Reshaping a nanobody interface with the protease Prp

The starting design was a 115-residue nanobody that sat with all three of its binding loops, the CDRs, against the ribosomal processing cysteine protease Prp from Proteinivoraceae. Every structure and every effect on binding described here came from computation, not experiment.

Target sequence: MVKVSFKKEKENYVGYEIVGHSGYSQHGEDIVCAAISALAQTTLLGIKKLVTEDLTYDVRSGYLKVTYPKKLTEKQRADVNLLTEAMFLGLREIEKQYEKYLKVSIVSI

Starting nanobody: EVQLVESGGGLVQTGDSLRLSCAASGSFVPFYSMAWFRQAPGKQRELVARVGALGSTDYADFAKVRFTISRDTAKQTVYLQMSSLRPEDTAVYYCAVEDIMKAYWGQGTQVTVSS

Predicted complex (target, then binder):
């Protein structure tokens, strides 16, 4: 099972975390894991290249964590929220079809 | 696609130092963790050390004191500085680049430590 959690402070996303997988996969034939990876990496790339370089992230087999800067302009905050919301909505649609393999949650802080 | 070029292995004596390097290329490599694993004959491949894209490190217990992992982010090259080498460090050392879903592996470089 892959667990994706999004962290929110009031109405603003502050980051996301993905945990799970069977360790070092030689295949990558799990289409659910491939879809999750594509959404998560596209969101990370999009924020880094289009919004702000000032991200904290760690990507390794079975683990991904992205933390957004606390200090963002109003435009940067809106853009980060939009990109992160798109990722969340995509993952929720995958979860509906693959409940045994994916759990998506929002954690308020 | 990820490509890996390893170098730096060889035959050394107990107590010597050795530096391994691995250059990685690929569009998403700047986001991925890089790691060194090792495999002695008849044993399972084991983590030696890992370094994240932003510099965080993780070491196996046997490596914490004697080995140092580092990464040149401009070249996307990972290094393993091995000090006070022992015969039990004899193994093939593999470079890895870690996507969330899979690892990309180098061909391996032999390290042999004689008594």
């Amino acid at each position: 099972m892959v667990k994706v959690s999004f962290k929110k402070e009031k109405e603003n996303y502050v980051g996301y975390e993905i945990v799970g997988h069977s360790g070092y996969s030689q295949h990558g034939e799990d289409i659910v894991c491939a879809a999750i990876s594509a959404l998560a990496q596209t969101t990370l790339l999009g924020i880094k290249k289009l919004v702000t370089e000032d991200l904290t992230y760690d990507v390794r087999s079975g683990y991904l964590k992205v933390t957004y800067p606390k200090k963002l302009t109003e435009k940067q905050r809106a853009d980060v929220n939009l990109l992160t919301e798109a990722m969340f909505l995509g993952l929720r649609e995958i979860e509906k079809q693959y409940e045994k393999y994916l759990k998506v949650s929002i954690v308020s802080i | 696609e990820v490509q890996l070029v390893e170098s730096g292995g060889g035959l050394v004596q107990t107590g010597d130092s050795l530096r391994l390097s691995c250059a990685a290329s690929g569009s998403f490599v700047p986001f991925y963790s890089m790691a060194w694993f090792r495999q002695a004959p008849g044993k399972q491949r084991e983590l030696v050390a890992r370094v994240g894209a932003l510099g965080s490190t993780d070491y196996a217990d046997f490596a914490k004191v004697r080995f140092t992992i580092s990464r040149d982010t401009a070249k996307q090259t990972v290094y393993l500085q091995m000090s006070s080498l022992r015969p039990e460090d004899t193994a093939v050392y593999y470079c890895a680049v870690e996507d969330i879903m899979k690892a990309y592996w180098g061909q391996g470089t032999q390290v042999t430590v004689s008594s």

Residues are numbered sequentially along each chain, not by an antibody scheme. In CDR1, F28, F31 and Y32 lay along the target helix carrying Q41, L44, L45 and K48, while binder S33 paired its backbone with that of V59 in a target strand. In CDR2, A53 and L54 rested against target Y57, and binder R50 and D58 both met target R60. CDR3 hydrogen-bonded to the backbone of target S61 and G62, setting its I100 among target I18, S37, Y63 and L64, and its M101 against target C33.

The first variant combined F28M+S56D+A103L, and the model suggested that affinity stayed about where it was. Binder M28 leaned on target Q41, whereas the phenylalanine had leaned on L45. Binder position 56 still had no lasting partner, and L103 reached target S61. Binder E98 gained a hydrogen bond to the S61 backbone, but binder S33 lost its bond to target D58. Gains and losses may have cancelled, and the starting design was retained.

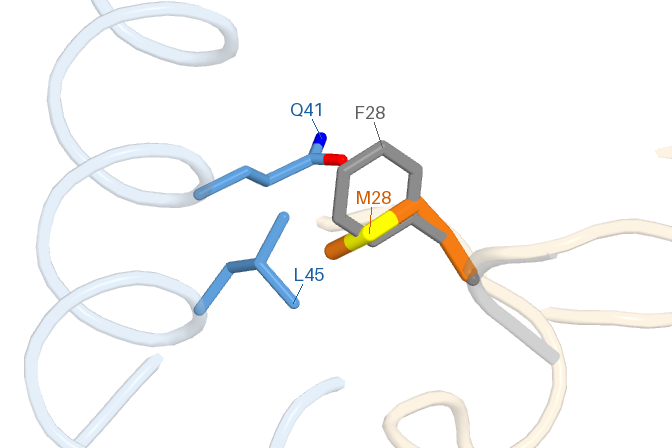
F28M beside target Q41 and L45, with the old side chain in gray, the new one in orange and target residues in blue. Only one of the repeated predictions is pictured each time, with dashes for its possible hydrogen bonds; the text follows the consensus of the predictions, so the two can differ.

For S33D+I100Q+K102R, predicted affinity showed a steep decline from the best design so far. The variant could not be placed reliably, so only the old contacts offered clues. Binder S33 had hydrogen-bonded to target D58, which would probably repel an aspartate, and binder I100 had occupied largely hydrophobic surroundings that might not suit an amide. Binder K102 had no regular partner. No single replacement could be blamed.

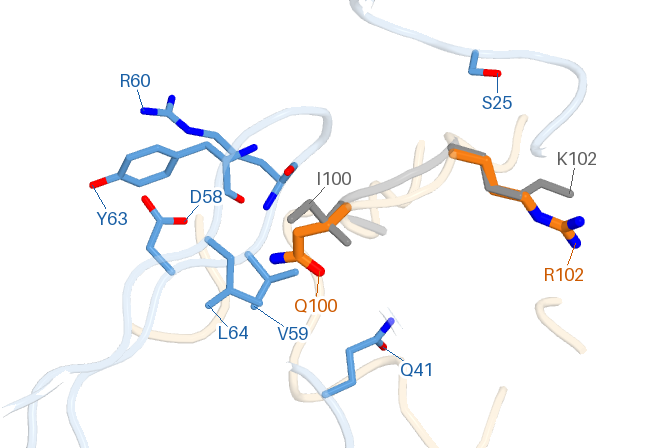
I100Q and K102R laid onto the earlier design's pose, with target residues including R60, Y63 and L64.

Setting M101E against the best design so far gave a large advantage in predicted binding to the existing design. The methionine had rested on target C33, and with glutamate no dependable binding arrangement emerged. A carboxylate is costly to strip of water, so it was probably a poor substitute at this nonpolar contact.

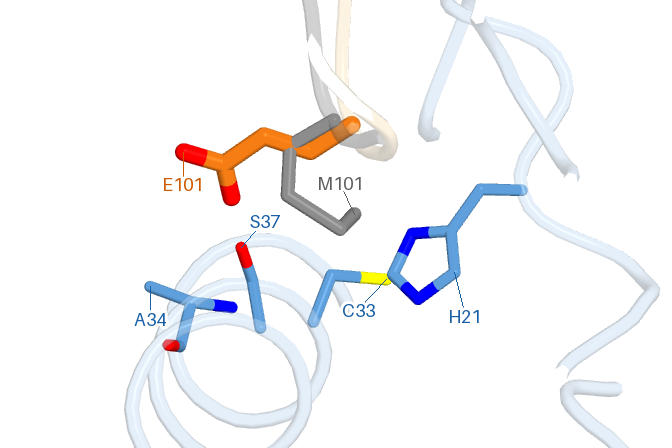
M101E with target H21, C33, A34 and S37.

S56L, according to the model, left affinity far lower than before. The binder's serine had made no persistent contact with the target, yet with leucine there the nanobody's placement became uncertain. Aspartate had been tolerated at this position in the first variant, so serine itself did not seem essential. The contacts did not explain this result.

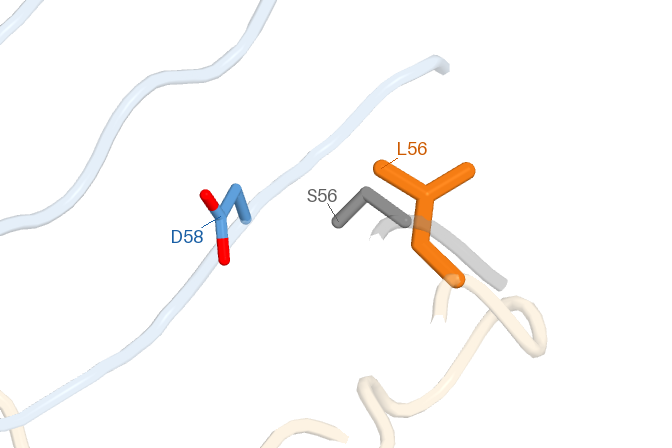
S56L near target D58.

The affinity prediction for P30F+E98H+M101Q was a sharp fall from the best design so far. Binder P30 had only grazed target Y57, E98 had lain against target R60, and M101 against target C33. No trustworthy complex was found for the variant. Removing a negative charge beside the arginine, making position 101 polar or adding bulk to CDR1 could each have contributed.

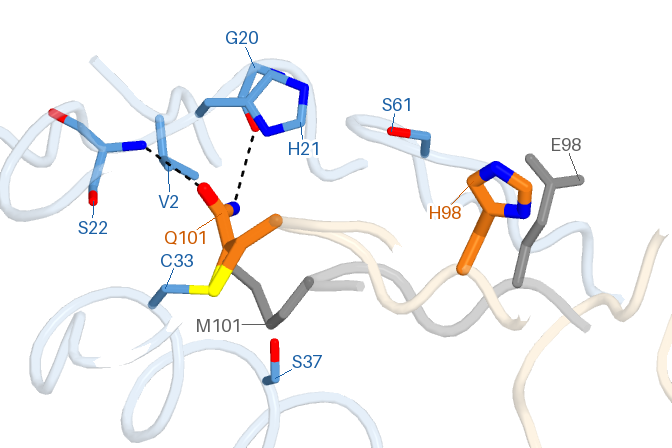
M101Q and E98H with target residues including H21, C33, S37 and S61.

Between S33V+A53I+D58Y and the best design so far, computed binding strongly favored the latter. Valine lacked the hydroxyl that binder S33 had offered the target strand, isoleucine added bulk where A53 had met target Y57, and tyrosine could not keep the salt bridge from binder D58 to target R60. Crowding along the strand was one plausible cause, but the variant's position was too uncertain to check.

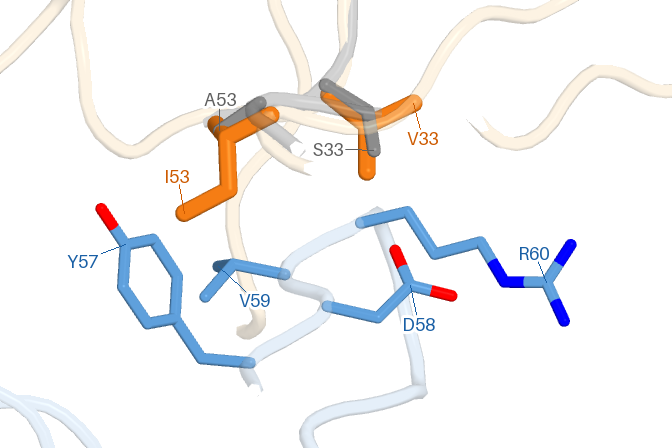
S33V and A53I laid onto the earlier design's pose, beside target Y57, D58, V59 and R60.

The model indicated that M101K left affinity much lower than before. As with glutamate, the nanobody found no convincing seat on the target. Since opposite charges had each been damaging alone, the sign of the charge was unlikely to be the issue. More probably, the surface around target C33 called for a nonpolar side chain.

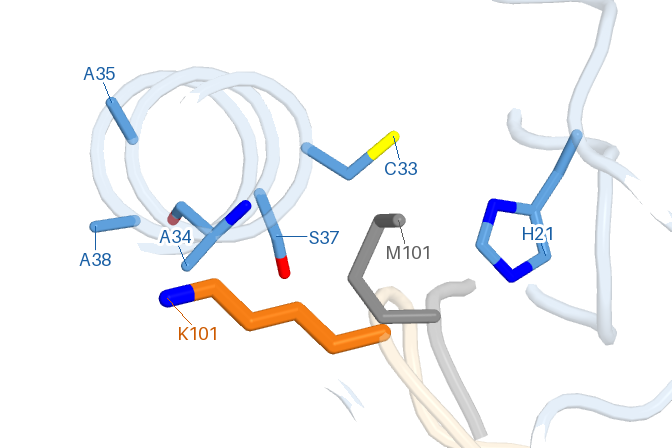
M101K laid onto the earlier design's pose, with target residues including H21, C33 and S37.

With F31E+D58Q+D99K, expected affinity dropped far below that of the best design so far. Binder F31 had spread its ring across target L44, L45, K48 and Y57, binder D58 had paired with target R60, and binder D99 had hydrogen-bonded to target Q41. The new contacts could not be determined. Trading a well-packed ring for a charge looked costly, although that replacement was not tested alone.

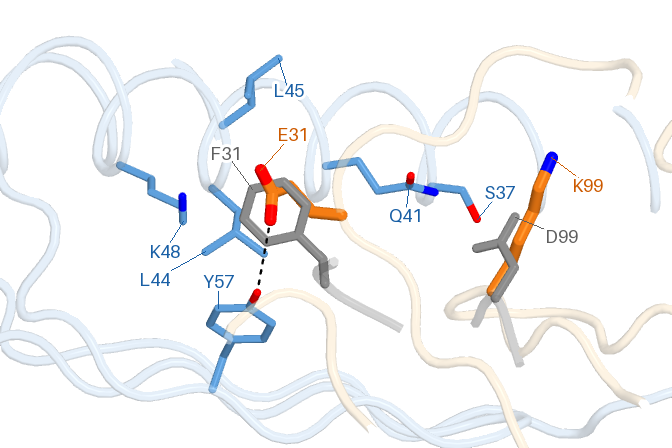
F31E and D99K with target S37, Q41, L44, L45, K48 and Y57.

F28K, compared with the best design so far, was at a large disadvantage in modelled binding. The phenylalanine had covered target L45, and the lysine variant had no well-defined placement. Methionine, also long and flexible, had been tolerated here alongside other replacements, which pointed to lysine's charge as the likely difficulty on this hydrophobic part of the helix.

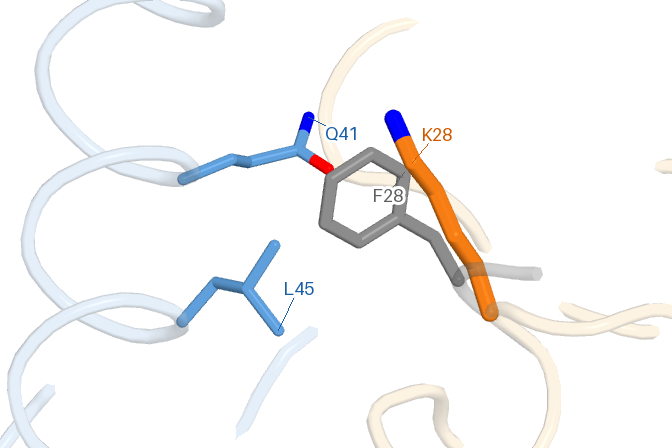
F28K beside target Q41 and L45.

The model suggested that P30G left affinity roughly unchanged. Glycine, like proline, only brushed target Y57. Exchanging the most constrained residue for the most flexible made little difference, so the proline ring was apparently not needed to shape CDR1. The starting design remained the best design so far.

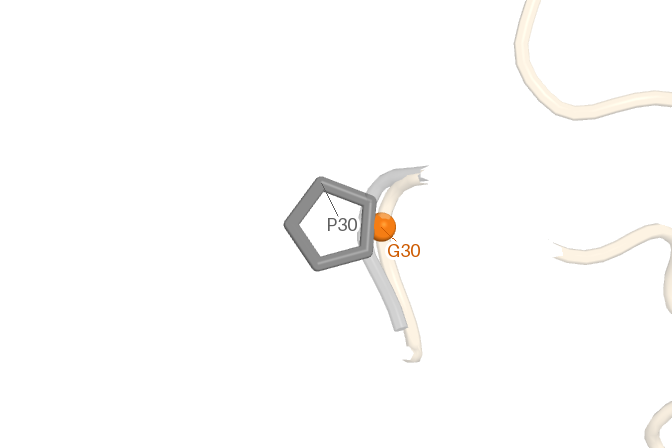
P30G, with no target residue close enough to be drawn.

For S33G, the prediction was a large decline in affinity from the best design so far. Serine had hydrogen-bonded to target D58 and the V59 backbone while touching R60, and without it the binding arrangement was unresolved. Glycine can still make backbone hydrogen bonds, so the loss probably reflected the missing hydroxyl, extra flexibility where the chains paired, or both.

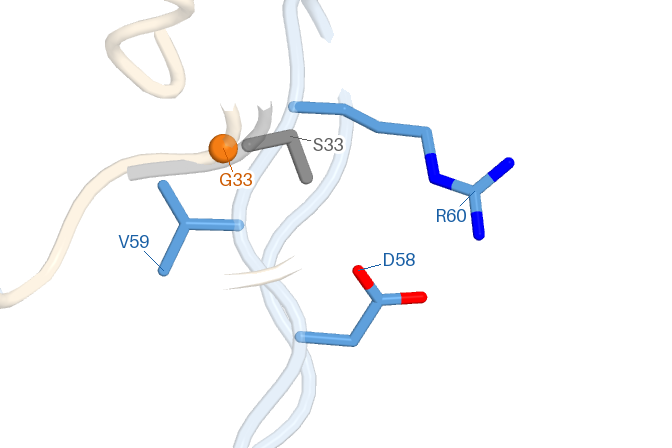
S33G beside target D58, V59 and R60.

Weighing F28T+Y32F+K102S against the best design so far gave the advantage in predicted binding to the existing design. Binder T28 lost hold of target L45, F32 lacked tyrosine's hydrogen bond to target Q41, and S102 merely skimmed target S22 and S61. The nanobody shifted, bringing its V29, P30 and F31 to target Q41, while its S33 lost contacts with target D58, V59 and R60. The original CDR1 side chains may have helped keep the chains aligned, though their roles were not separated here.

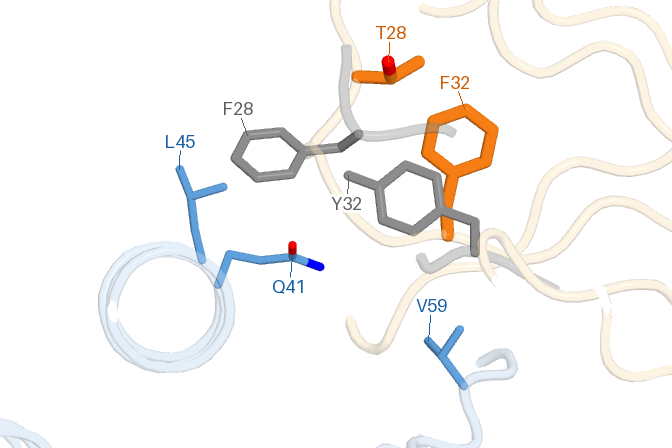
Y32F and F28T with target Q41, L45 and V59.

D99A, the model suggested, left affinity far higher than before. Alanine kept the backbone hydrogen bond with target S61 and gave up the bond to target Q41, so the contacts alone did not account for the gain. Possibly, drawing the aspartate's charge out of water had cost more than its hydrogen bond repaid. This variant became the best design so far, and D99A was carried forward.

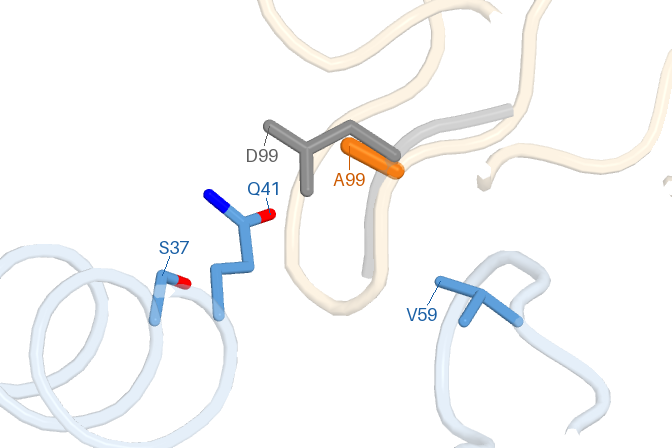
D99A with target S37, Q41 and V59.

Adding F28H+P30M+I100M brought a steep decline in computed affinity from the best design so far. Binder F28 had by now been resting on both Q41 and L45 of the target, and histidine scarcely reached either. Binder M30 met target K49. Binder M100 kept the backbone bond with target G62 but exchanged target Y63 for I36, which binder M101 stopped touching. Weaker helix packing or competition between the neighboring methionines might have been responsible.

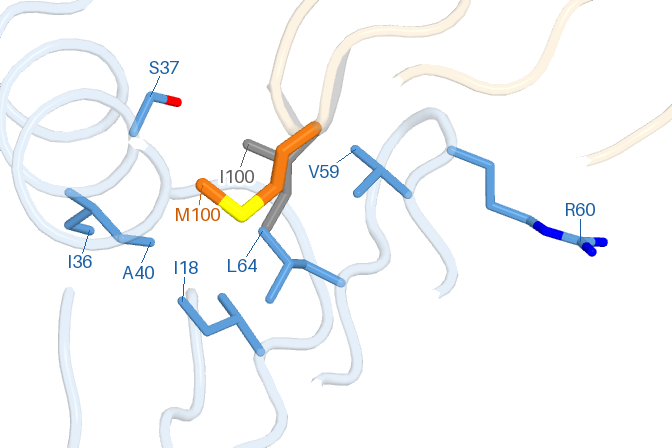
I100M among target residues including I18, I36, S37 and L64.

In the comparison of P30E with the best design so far, predicted binding favored the variant. Where proline had hardly touched target Y57, glutamate formed salt bridges with target K48 and K49. Glycine had changed little here, so the benefit probably came from matching the lysines' positive charge rather than from removing proline. P30E was carried forward with D99A.

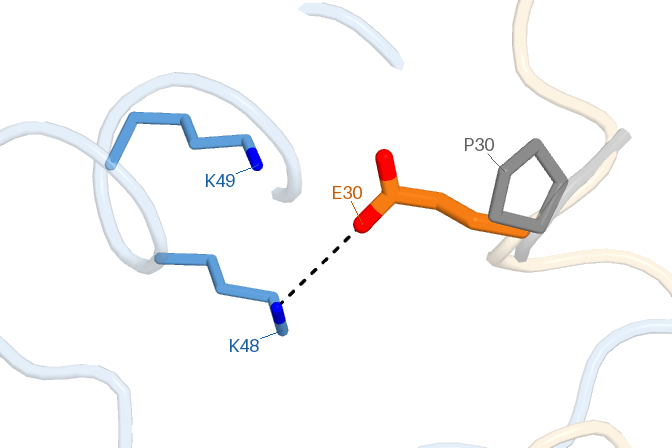
P30E beside target K48 and K49.

The model indicated that L54Q+I100T+M101F left affinity higher than before. Binder Q54 stayed against target T56 and Y57 and added hydrogen bonds to the backbone of L55 and Y57. The smaller T100 kept its backbone bond with target G62 but withdrew from I18, S37 and L64. Binder F101 retained target V2, C33 and I36, which methionine had by then been touching, and also reached I18 and H21. Elsewhere, binder A53 regained contact with target Y57, while E98 and A99 lost contacts with target S61. Shrinking position 100 may have made room for the ring, but no replacement could be credited individually. All three were kept.

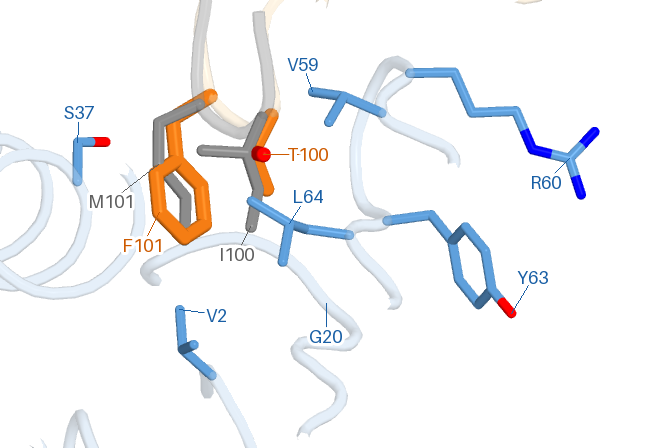
I100T and M101F with target residues including V2, S37, Y63 and L64.

For T100V, predicted affinity showed no real departure from the best design so far. Valine, similar in shape to threonine, preserved the backbone bond with target G62 and the packing against G62 and Y63, and also touched L64. The threonine hydroxyl therefore seemed to matter little. T100 stayed in the binder.

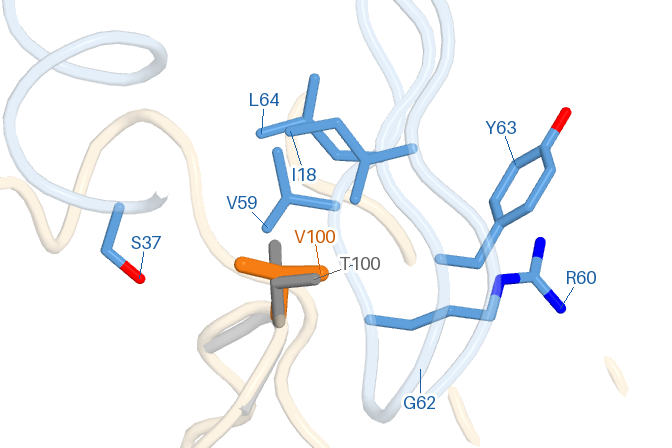
T100V with target residues including G62, Y63 and L64.

When F28V was set against the best design so far, modelled binding heavily favored the existing design. Phenylalanine had lain on target Q41 and L45, whereas valine made no lasting contact. Binder E30 gained a backbone hydrogen bond to target Y57 but lost its salt bridge with K48, and binder F31 came away from target L44 and K48. Position 28 apparently needed enough reach to hold this stretch of CDR1 against the helix.

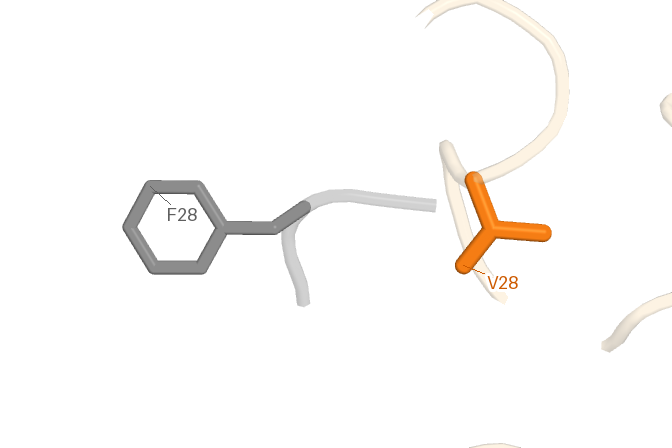
F28V with the old binder laid onto the new pose and no target residue close enough to be drawn.

The best design overall carried P30E+L54Q+D99A+I100T+M101F. It was predicted to bind far better than the starting nanobody, and its interface was modelled with confidence.

Final nanobody: EVQLVESGGGLVQTGDSLRLSCAASGSFVEFYSMAWFRQAPGKQRELVARVGAQGSTDYADFAKVRFTISRDTAKQTVYLQMSSLRPEDTAVYYCAVEATFKAYWGQGTQVTVSS

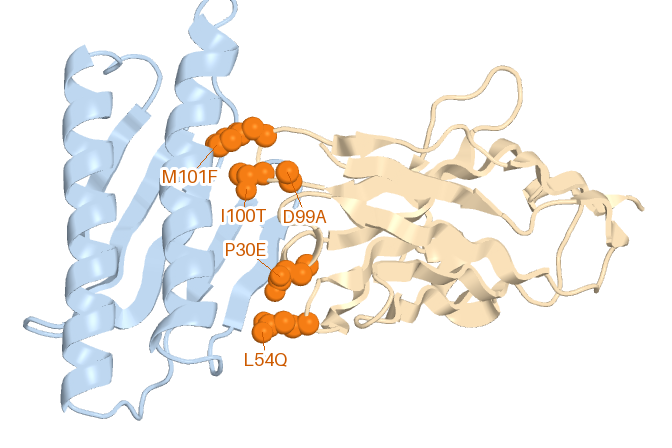
The whole final complex, with the target in pale blue, the binder in pale orange and side chains that differ from the start as orange spheres.

Taken together, the predictions favored a binder that covered the target helix with aromatic side chains at 28, 31 and 32 and offered a glutamate at 30 to target K48. Along the target strand, they favored serine at binder 33, hydrogen-bonded to the V59 backbone, and accepted glutamine at 54 as a further partner for the target backbone. In CDR3 they preferred alanine to aspartate at 99, and a large hydrophobic residue at 101 against the target patch around C33 and I36. Beside phenylalanine at 101, either threonine or valine served at 100, keeping the backbone bond with target G62.

The replacements to avoid, on these predictions, were a charge of either sign at binder 101, a short or positively charged side chain at 28, glycine at 33 and, for reasons the contacts left open, leucine at 56. Added charge was favored where it met the target's lysines, while the hydrophobic patches were best served by nonpolar side chains large enough to reach them.